Engineer: The target is a secreted protein from Streptosporangiales, possibly just one domain of it.

Target sequence: MKTRTLATGVAALACSLALTGGLAAHAEAGAIPKYKAPQIFGTTFQADPGHDFTKGLHSRRNGILRGWITAVRGDGSAEYEPIKWKRDKHTEGYFVGPPEGDVTAYASPIAKKVVFLSASGCSGSGVGMTVDRRTGLGNKSCSRSTLIKRAKVGQRASLITVHKGEIVKVQEIFTP

Starting minibinder sequence: MTEREQLIEQMRQLKKEKEEYMENVKERGRELDEEGPSEETDAISARMAEDSKAYRRAFINAFLDLKERAEALQ

Modelled complex:
């Protein structure tokens, strides 16, 4: 078992292409496939017929859930559930979670490199609406610790991206 | 008070007006619910719901316009 001086023939060609031509962007990207986004104000819960809710809270399948975080555990995992837009008689509506007795809920670790896009800036002070004008989706990148702090205070309508058993993106939905 | 500070105060005032609007809609909704369902009250409720949707869009646009103007003065 010997580490040799570099056999540079084939490796040098591959190294020069990888070192000089590549922006390290593809090595740095935690490549998350483009999942189909739900309607932001969709009026039905997103189905998950393959999920076994009898096995305790575990991760939803890969994809984007319209939902909210309901708890953060001591280990940094989040519990979350689907939401839907409920039309209201006197207003445009509001989001609701599953009815009482519905066991639809999930839990996933929050990825260390989670993308958190806030609709209300990164701090709790001052004036700070940070949304895309067209969609009302949050557009201010904030830290993982900010996401956790907010999730512990209250439920916030969001688009939650799950990928390979982790929450990899949370994007807040502005509601009045 | 600087122009930037005036714009920030306008943003604060706009948020206060939104809170008042939402409270007024809730009170009006309670009055309509107390009166009960009818062709008239259902029509009023439907108009209020559409107005609420338009208000949300107008609030977002107005707030972001003020924010952009304030940021331009940094």
């Amino acid at each position: 078992m010997k580490t040799r001086t570099l056999a540079t023939g084939v490796a040098a060609l591959a190294c020069s292409l990888a070192l000089t031509g590549g922006l390290a962007a593809h090595a740095e990207a935690g490549a998350i496939p483009k999942y189909k986004a739900p309607q932001i104000f969709g009026t039905t819960f997103q189905a998950d017929p393959g999920h076994d809710f009898t096995k305790g809270l575990h991760s939803r399948r890969n994809g984007i859930l319209r939902g909210w975080i309901t708890a953060v555990r001591g280990d940094g995992s989040a519990e979350y559930e689907p939401i839907k837009w409920k039309r209201d008689k006197h207003t445009e509506g509001y989001f609701v979670g599953p009815p009482e007795g519905d066991v639809t809920a999930y839990a996933s670790p929050i990825a260390k490199k989670v993308v958190f896009l806030s609709a209300s800036g990164c701090s709790g002070s001052g004036v700070g609406m940070t949304v895309d004008r067209r969609t009302g989706l949050g557009n201010k990148s904030c830290s993982r610790s900010t996401l956790i702090k907010r999730a512990k205070v209250g439920q916030r309508a969001s688009l939650i991206t799950v990928h390979k058993g982790e929450i990899v993106k949370v994007q807040e939905i502005f509601t009045p | 008070m600087t122009e930037r500070e005036q714009l920030i105060e306008q943003m604060r005032q706009l948020k206060k007006e939104k809170e008042e609007y939402m409270e007024n809609v809730k009170e009006r909704g309670r009055e309509l619910d107390e009166e009960g369902p009818s062709e008239e009250t259902d029509a009023i409720s439907a108009r209020m719901a559409e107005d609420s949707k338009a208000y949300r869009r107008a609030f977002i646009n107005a707030f972001l316009d003020l924010k952009e103007r304030a940021e331009a003065l940094q």

Analyst: Every structure and binding effect we discuss is predicted by computation, not measured.

Engineer: What does F59D+E68Y do in the binder's second helix?

Analyst: It gives a poorer predicted binder. F59 lies against target M129 and F174, whereas the small, charged aspartate only grazes M129. Tyrosine cannot keep E68's salt bridge to target R133, and binder L64 loses M129. Either change could be responsible.

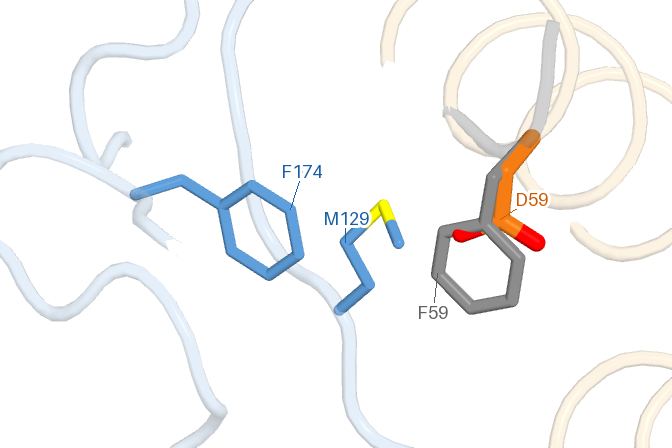
F59D beside target M129 and F174, with the old side chain gray, the new one orange and target residues blue. Dashes in these pictures mark polar contacts in a single prediction; some don't hold up in repeat predictions, and the text doesn't count them.

Engineer: And G29L, in the first helix?

Analyst: That variant is a far poorer predicted binder, with no reliable placement on the target. The backbone of G29 hydrogen-bonds to target H90, an approach that probably leaves no room for leucine.

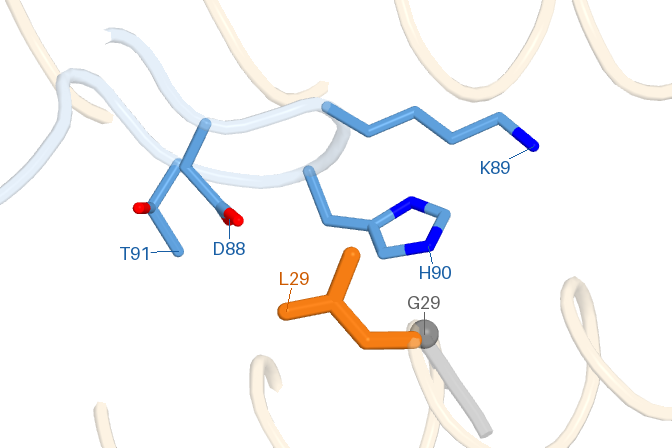
G29L laid onto the earlier pose, near target K89, H90 and T91.

Engineer: How about F59H+D65E?

Analyst: The result is a poorer predicted binder. Histidine keeps a ring but is more polar, and only brushes target M129 and F174. Glutamate keeps D65's charge yet loses its salt bridge to target R133, so length may matter too. Binder L64 gains contact with target V131, evidently without compensating.

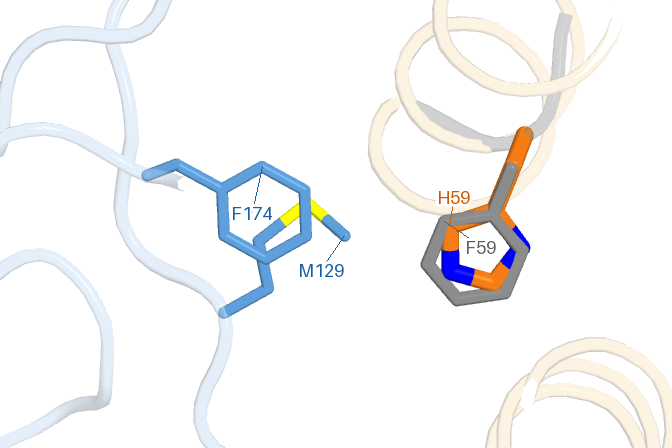
F59H beside target M129 and F174.

Engineer: What about R12H+L64Y?

Analyst: A much poorer predicted binder, with no dependable pose. R12 only skims target V127, while L64 rests against target M129 and R133. Crowding by tyrosine is the likelier cause, though the changes are not separated.

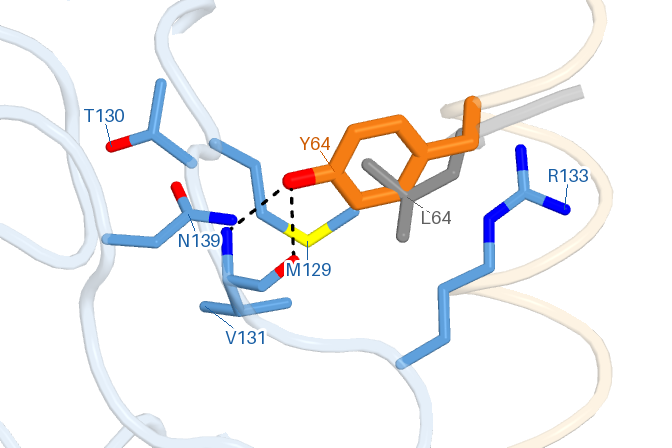
L64Y near target M129, V131 and R133.

Engineer: What comes of K15E+R56H+Q74A?

Analyst: This is a better predicted binder and becomes the parent sequence. R56 lies against target F41, E92 and P176, with a salt bridge to E92. The compact histidine gives up F41, keeps P176 and hydrogen-bonds to E92. Binder K53 gains target E92 and L64 gains V131, while F59 loses F174. Neither E15 nor the terminal A74 makes steady contact, which points to H56 without isolating it.

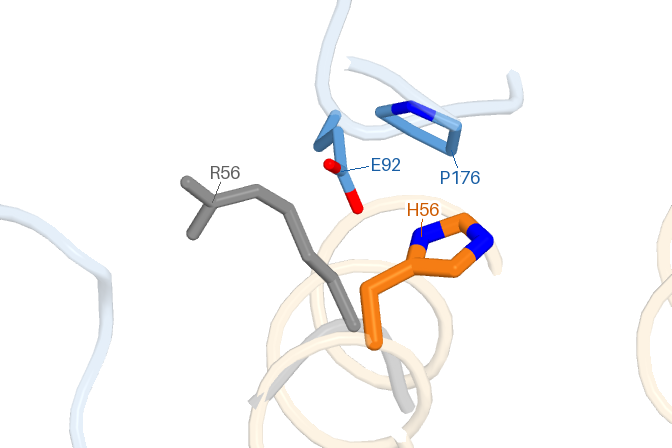
R56H beside target E92 and P176, with the old binder laid onto the new pose.

Engineer: And A58S, in the second helix?

Analyst: It is a comparable predicted binder, so the parent sequence stays. Neither alanine nor serine holds a steady target contact, though neighbouring F59 regains target F174.

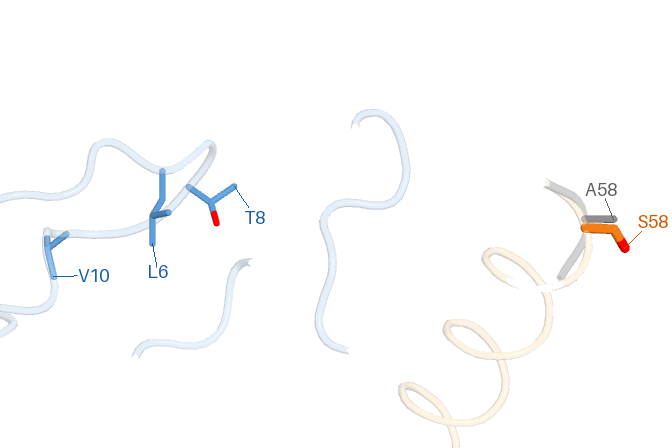
A58S with target L6, T8 and V10.

Engineer: How does G29Y fare?

Analyst: It makes a far poorer predicted binder, and no trustworthy pose emerges. As with leucine, a bulky side chain probably blocks the backbone's close approach to target H90.

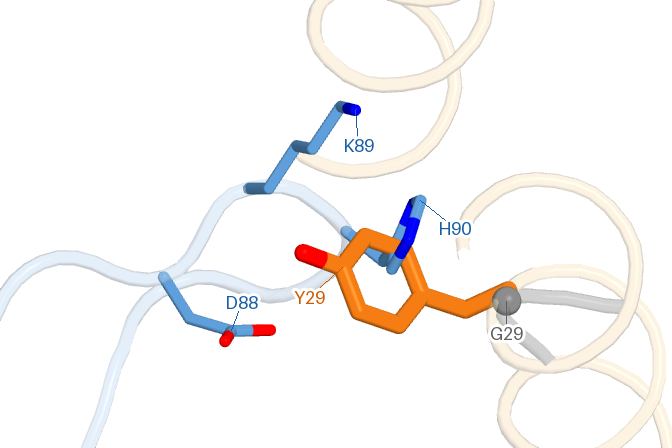
G29Y laid onto the earlier pose, near target D88, K89 and H90.

Engineer: What about F63Y?

Analyst: Here we get a better predicted binder, and Y63 is carried forward. Phenylalanine lies against target V127 and M129. Tyrosine lies against G128 and M129 and hydrogen-bonds to the M129 backbone, although binder L64 loses target V131. The added hydroxyl probably explains the gain, since loops often expose backbone groups to a partner.

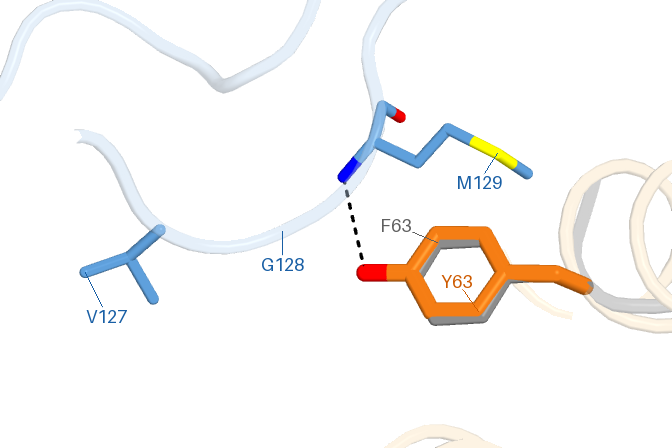
F63Y beside target V127, G128 and M129.

Engineer: And K53R+N61S?

Analyst: The pair yields a poorer predicted binder. Arginine sits closer against target E92 than K53 does. Serine keeps the backbone hydrogen bond from position 61 to target R133 but loses asparagine's side-chain bond, perhaps being too short. That loss plausibly outweighs the closer contact.

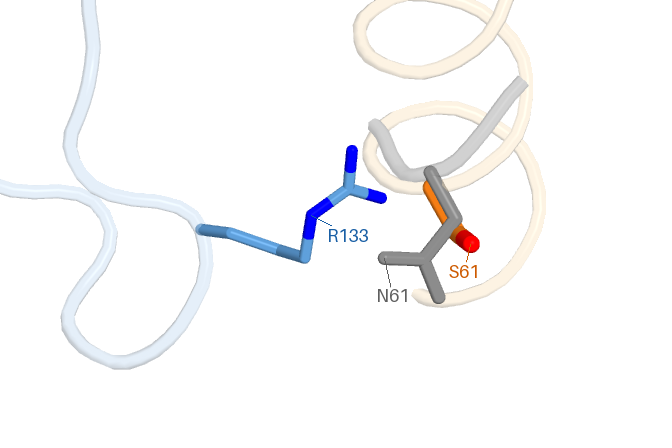
N61S beside target R133.

Engineer: What happens with F59I+L64F?

Analyst: The variant is a much poorer predicted binder, without a credible pose. F59 and L64 both contact target M129, and L64 also meets R133. Both replacements are hydrophobic, so shape seems to matter as well, though I cannot divide the blame.

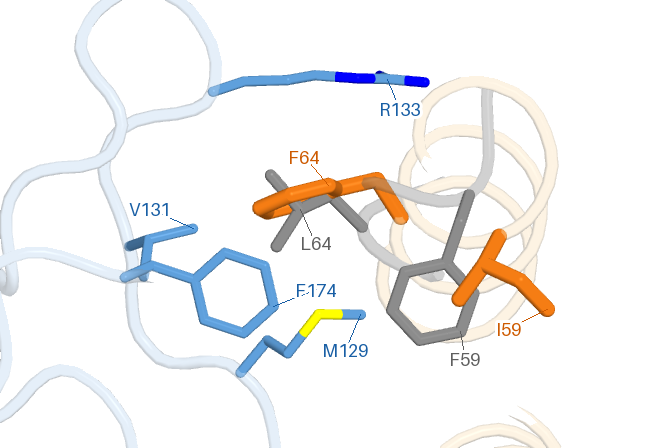
F59I+L64F near target M129, V131, R133 and F174.

Engineer: How about E15L+D33E+H56W?

Analyst: Together they make a far poorer predicted binder. Position 15 still grazes target G128, E33 keeps the hydrogen bond to H90, and W56 keeps E92 and P176. But the pose shifts: G29 loses its bond to target H90, Y63 loses its bond to the M129 backbone, and binder K53 nears the like-charged target R87. The bulkier tryptophan or longer glutamate may displace the binder.

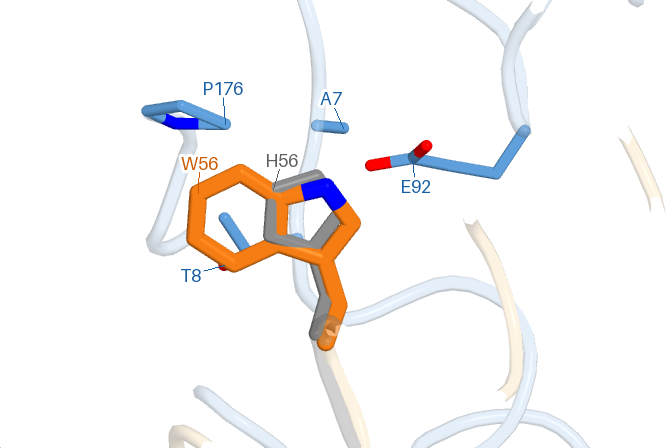
H56W near target E92 and P176, with the old binder laid onto the new pose.

Engineer: And E15R+S45P?

Analyst: That is a far poorer predicted binder, and its placement is uncertain. E15 merely brushes target G128, but S45 nestles against target K89 and hydrogen-bonds to H90. Proline removes the hydroxyl and can distort the second helix, making it the main suspect.

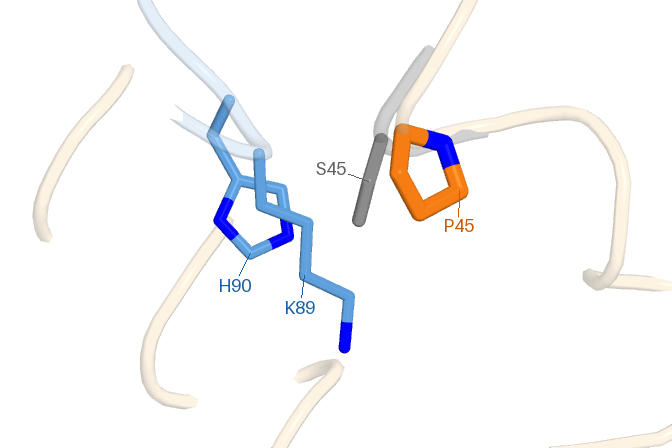
S45P near target K89 and H90.

Engineer: What about S45P+D65A?

Analyst: Again a much poorer predicted binder, with no reliable pose. Alanine cannot form D65's salt bridge to target R133. The shared proline strengthens the suspicion that S45's fit against target K89 and H90 matters, although it never appears alone.

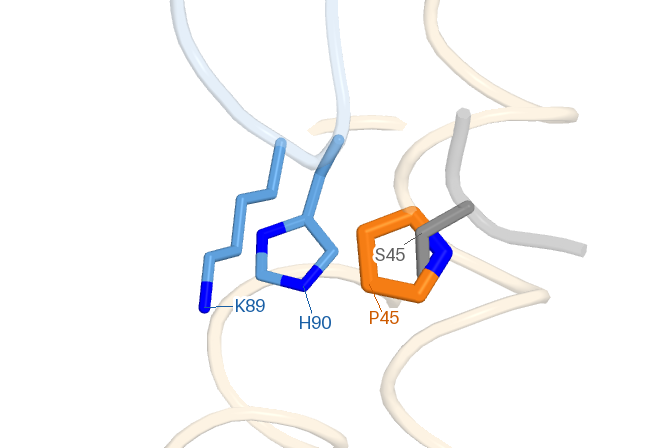
S45P beside target K89 and H90.

Engineer: What does M48H+A49V do?

Analyst: It produces a better predicted binder, and both changes join the parent sequence. M48 lies against target H90, which histidine only grazes. A49 touches target T91 and shares a backbone hydrogen bond with H90; valine loses that bond but contacts both residues. Binder S52 also gains contact with target E92. Valine may fill the space better, but the credit belongs to the pair.

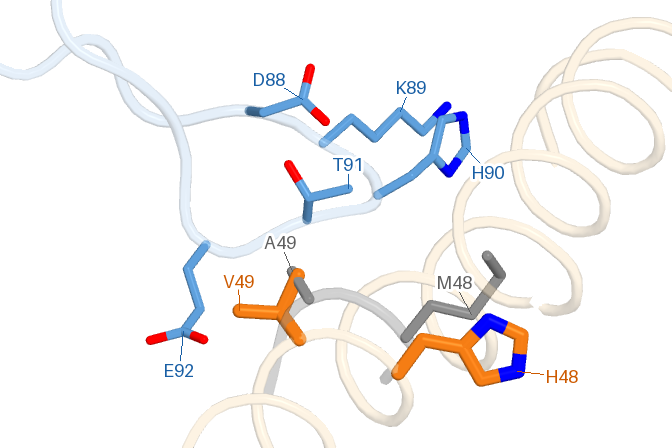
M48H+A49V beside target H90, T91 and E92.

Engineer: And E15G+I60L+L64M?

Analyst: A far poorer predicted binder results. Glycine drops a faint contact with target G128 and may loosen the first helix. I60 touches target M129 and F174, but leucine keeps only M129. Methionine at 64 keeps target R133 and loses M129, while binder D65 loses its salt bridge to R133. Even conservative swaps seem to disturb this patch, though none is isolated.

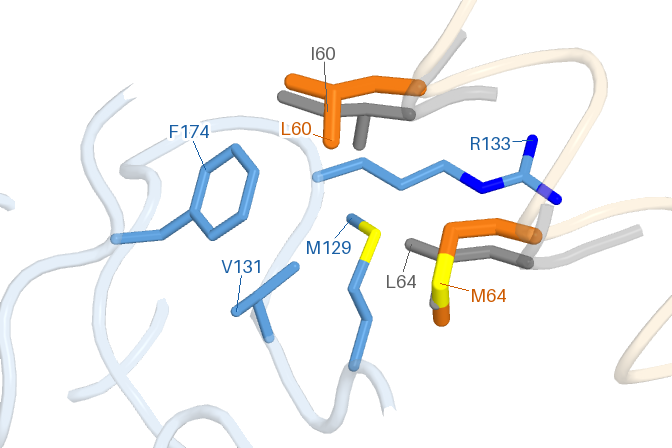
I60L+L64M near target M129, R133 and F174.

Engineer: How does S45V+K53S turn out?

Analyst: It is a much poorer predicted binder, lacking a dependable pose. Valine cannot supply S45's hydrogen bond to target H90, and serine is probably too short for K53's contact with target E92. Like proline, valine lacks the hydroxyl, which may be the common problem.

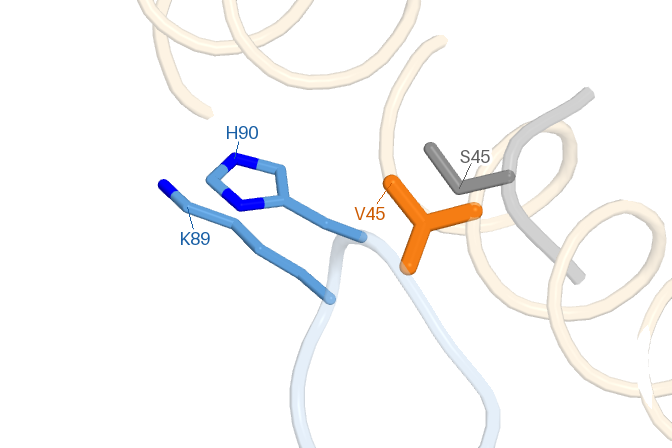
S45V near target K89 and H90.

Engineer: What about K18R+S52Q?

Analyst: This variant is a better predicted binder and becomes the parent sequence. Position 18 stays peripheral, brushing target T175 as well as F174 and P176. S52 hydrogen-bonds to target E92, while the longer glutamine bonds to the backbone of both H90 and E92. Binder V49 also gains target E92. Glutamine's reach is the likelier explanation, though it comes paired with R18.

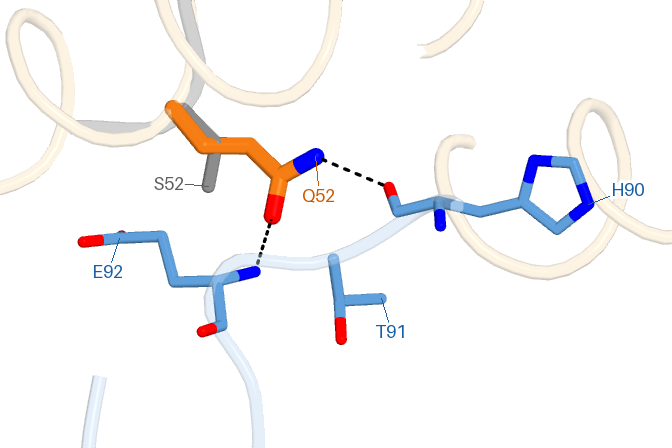
S52Q beside target H90, T91 and E92.

Engineer: And R18W+V25H, both in the first helix?

Analyst: They give a far poorer predicted binder, so the parent sequence stands. Both old residues only skim the target, whereas W18 rests on target P176 and H25 hydrogen-bonds to the H90 backbone. Binder M22, Q52 and H56 gain contacts too. However, Q52 loses its bond to target H90, V49 loses E92 and N61 lies less closely against R133. H25 may compete with Q52, but the contacts do not fully explain so large a drop.

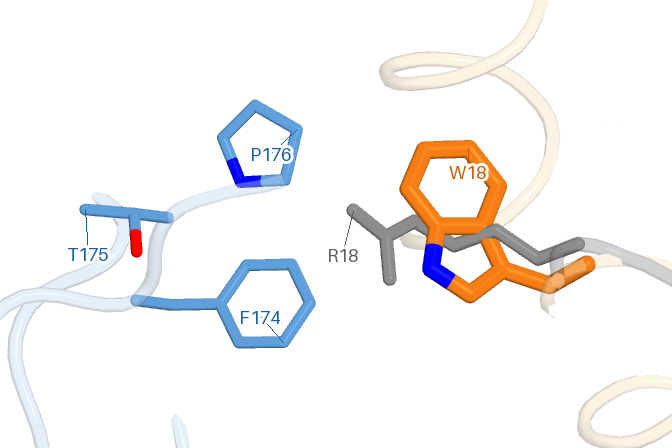
R18W near target F174, T175 and P176.

Engineer: Which design is best overall?

Analyst: The one carrying K15E+K18R+M48H+A49V+S52Q+R56H+F63Y+Q74A. It is a far better predicted binder than the start, with a confidently modelled interface.

Final sequence: MTEREQLIEQMRQLEKEREEYMENVKERGRELDEEGPSEETDAISARHVEDQKAYHRAFINAYLDLKERAEALA

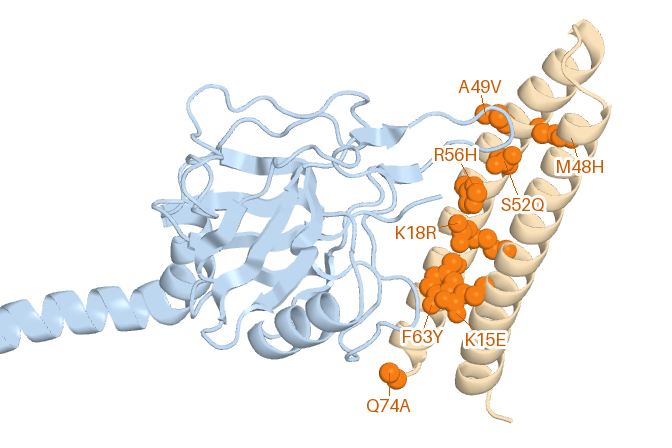
The final complex, with the target pale blue, the binder pale orange and side chains that differ from the start as orange spheres.

Engineer: What does this target want from a binder?

Analyst: The predictions favor a close fit to its loops. Around target K89 to E92, they favor glycine at binder position 29 and a small hydrogen-bonding serine at 45, supported by L32, D33 and a salt bridge from D42 to K89. Valine at 49, a long polar glutamine at 52 and a compact histidine at 56 also appear to suit this loop, though each arrives with other changes.

Around target M129 and F174, they favor the hydrophobic shapes of binder F59 and I60, with tyrosine at 63 bonding to the M129 backbone. Target R133 is best served by leucine at 64, an amide at 61 and the acidic D65 and E68.

The predictions argue against bulk at 29 and, less directly because the changes come in combination, against proline or valine at 45, polar residues at 59, aromatics at 64 and new contacts that cost established hydrogen bonds.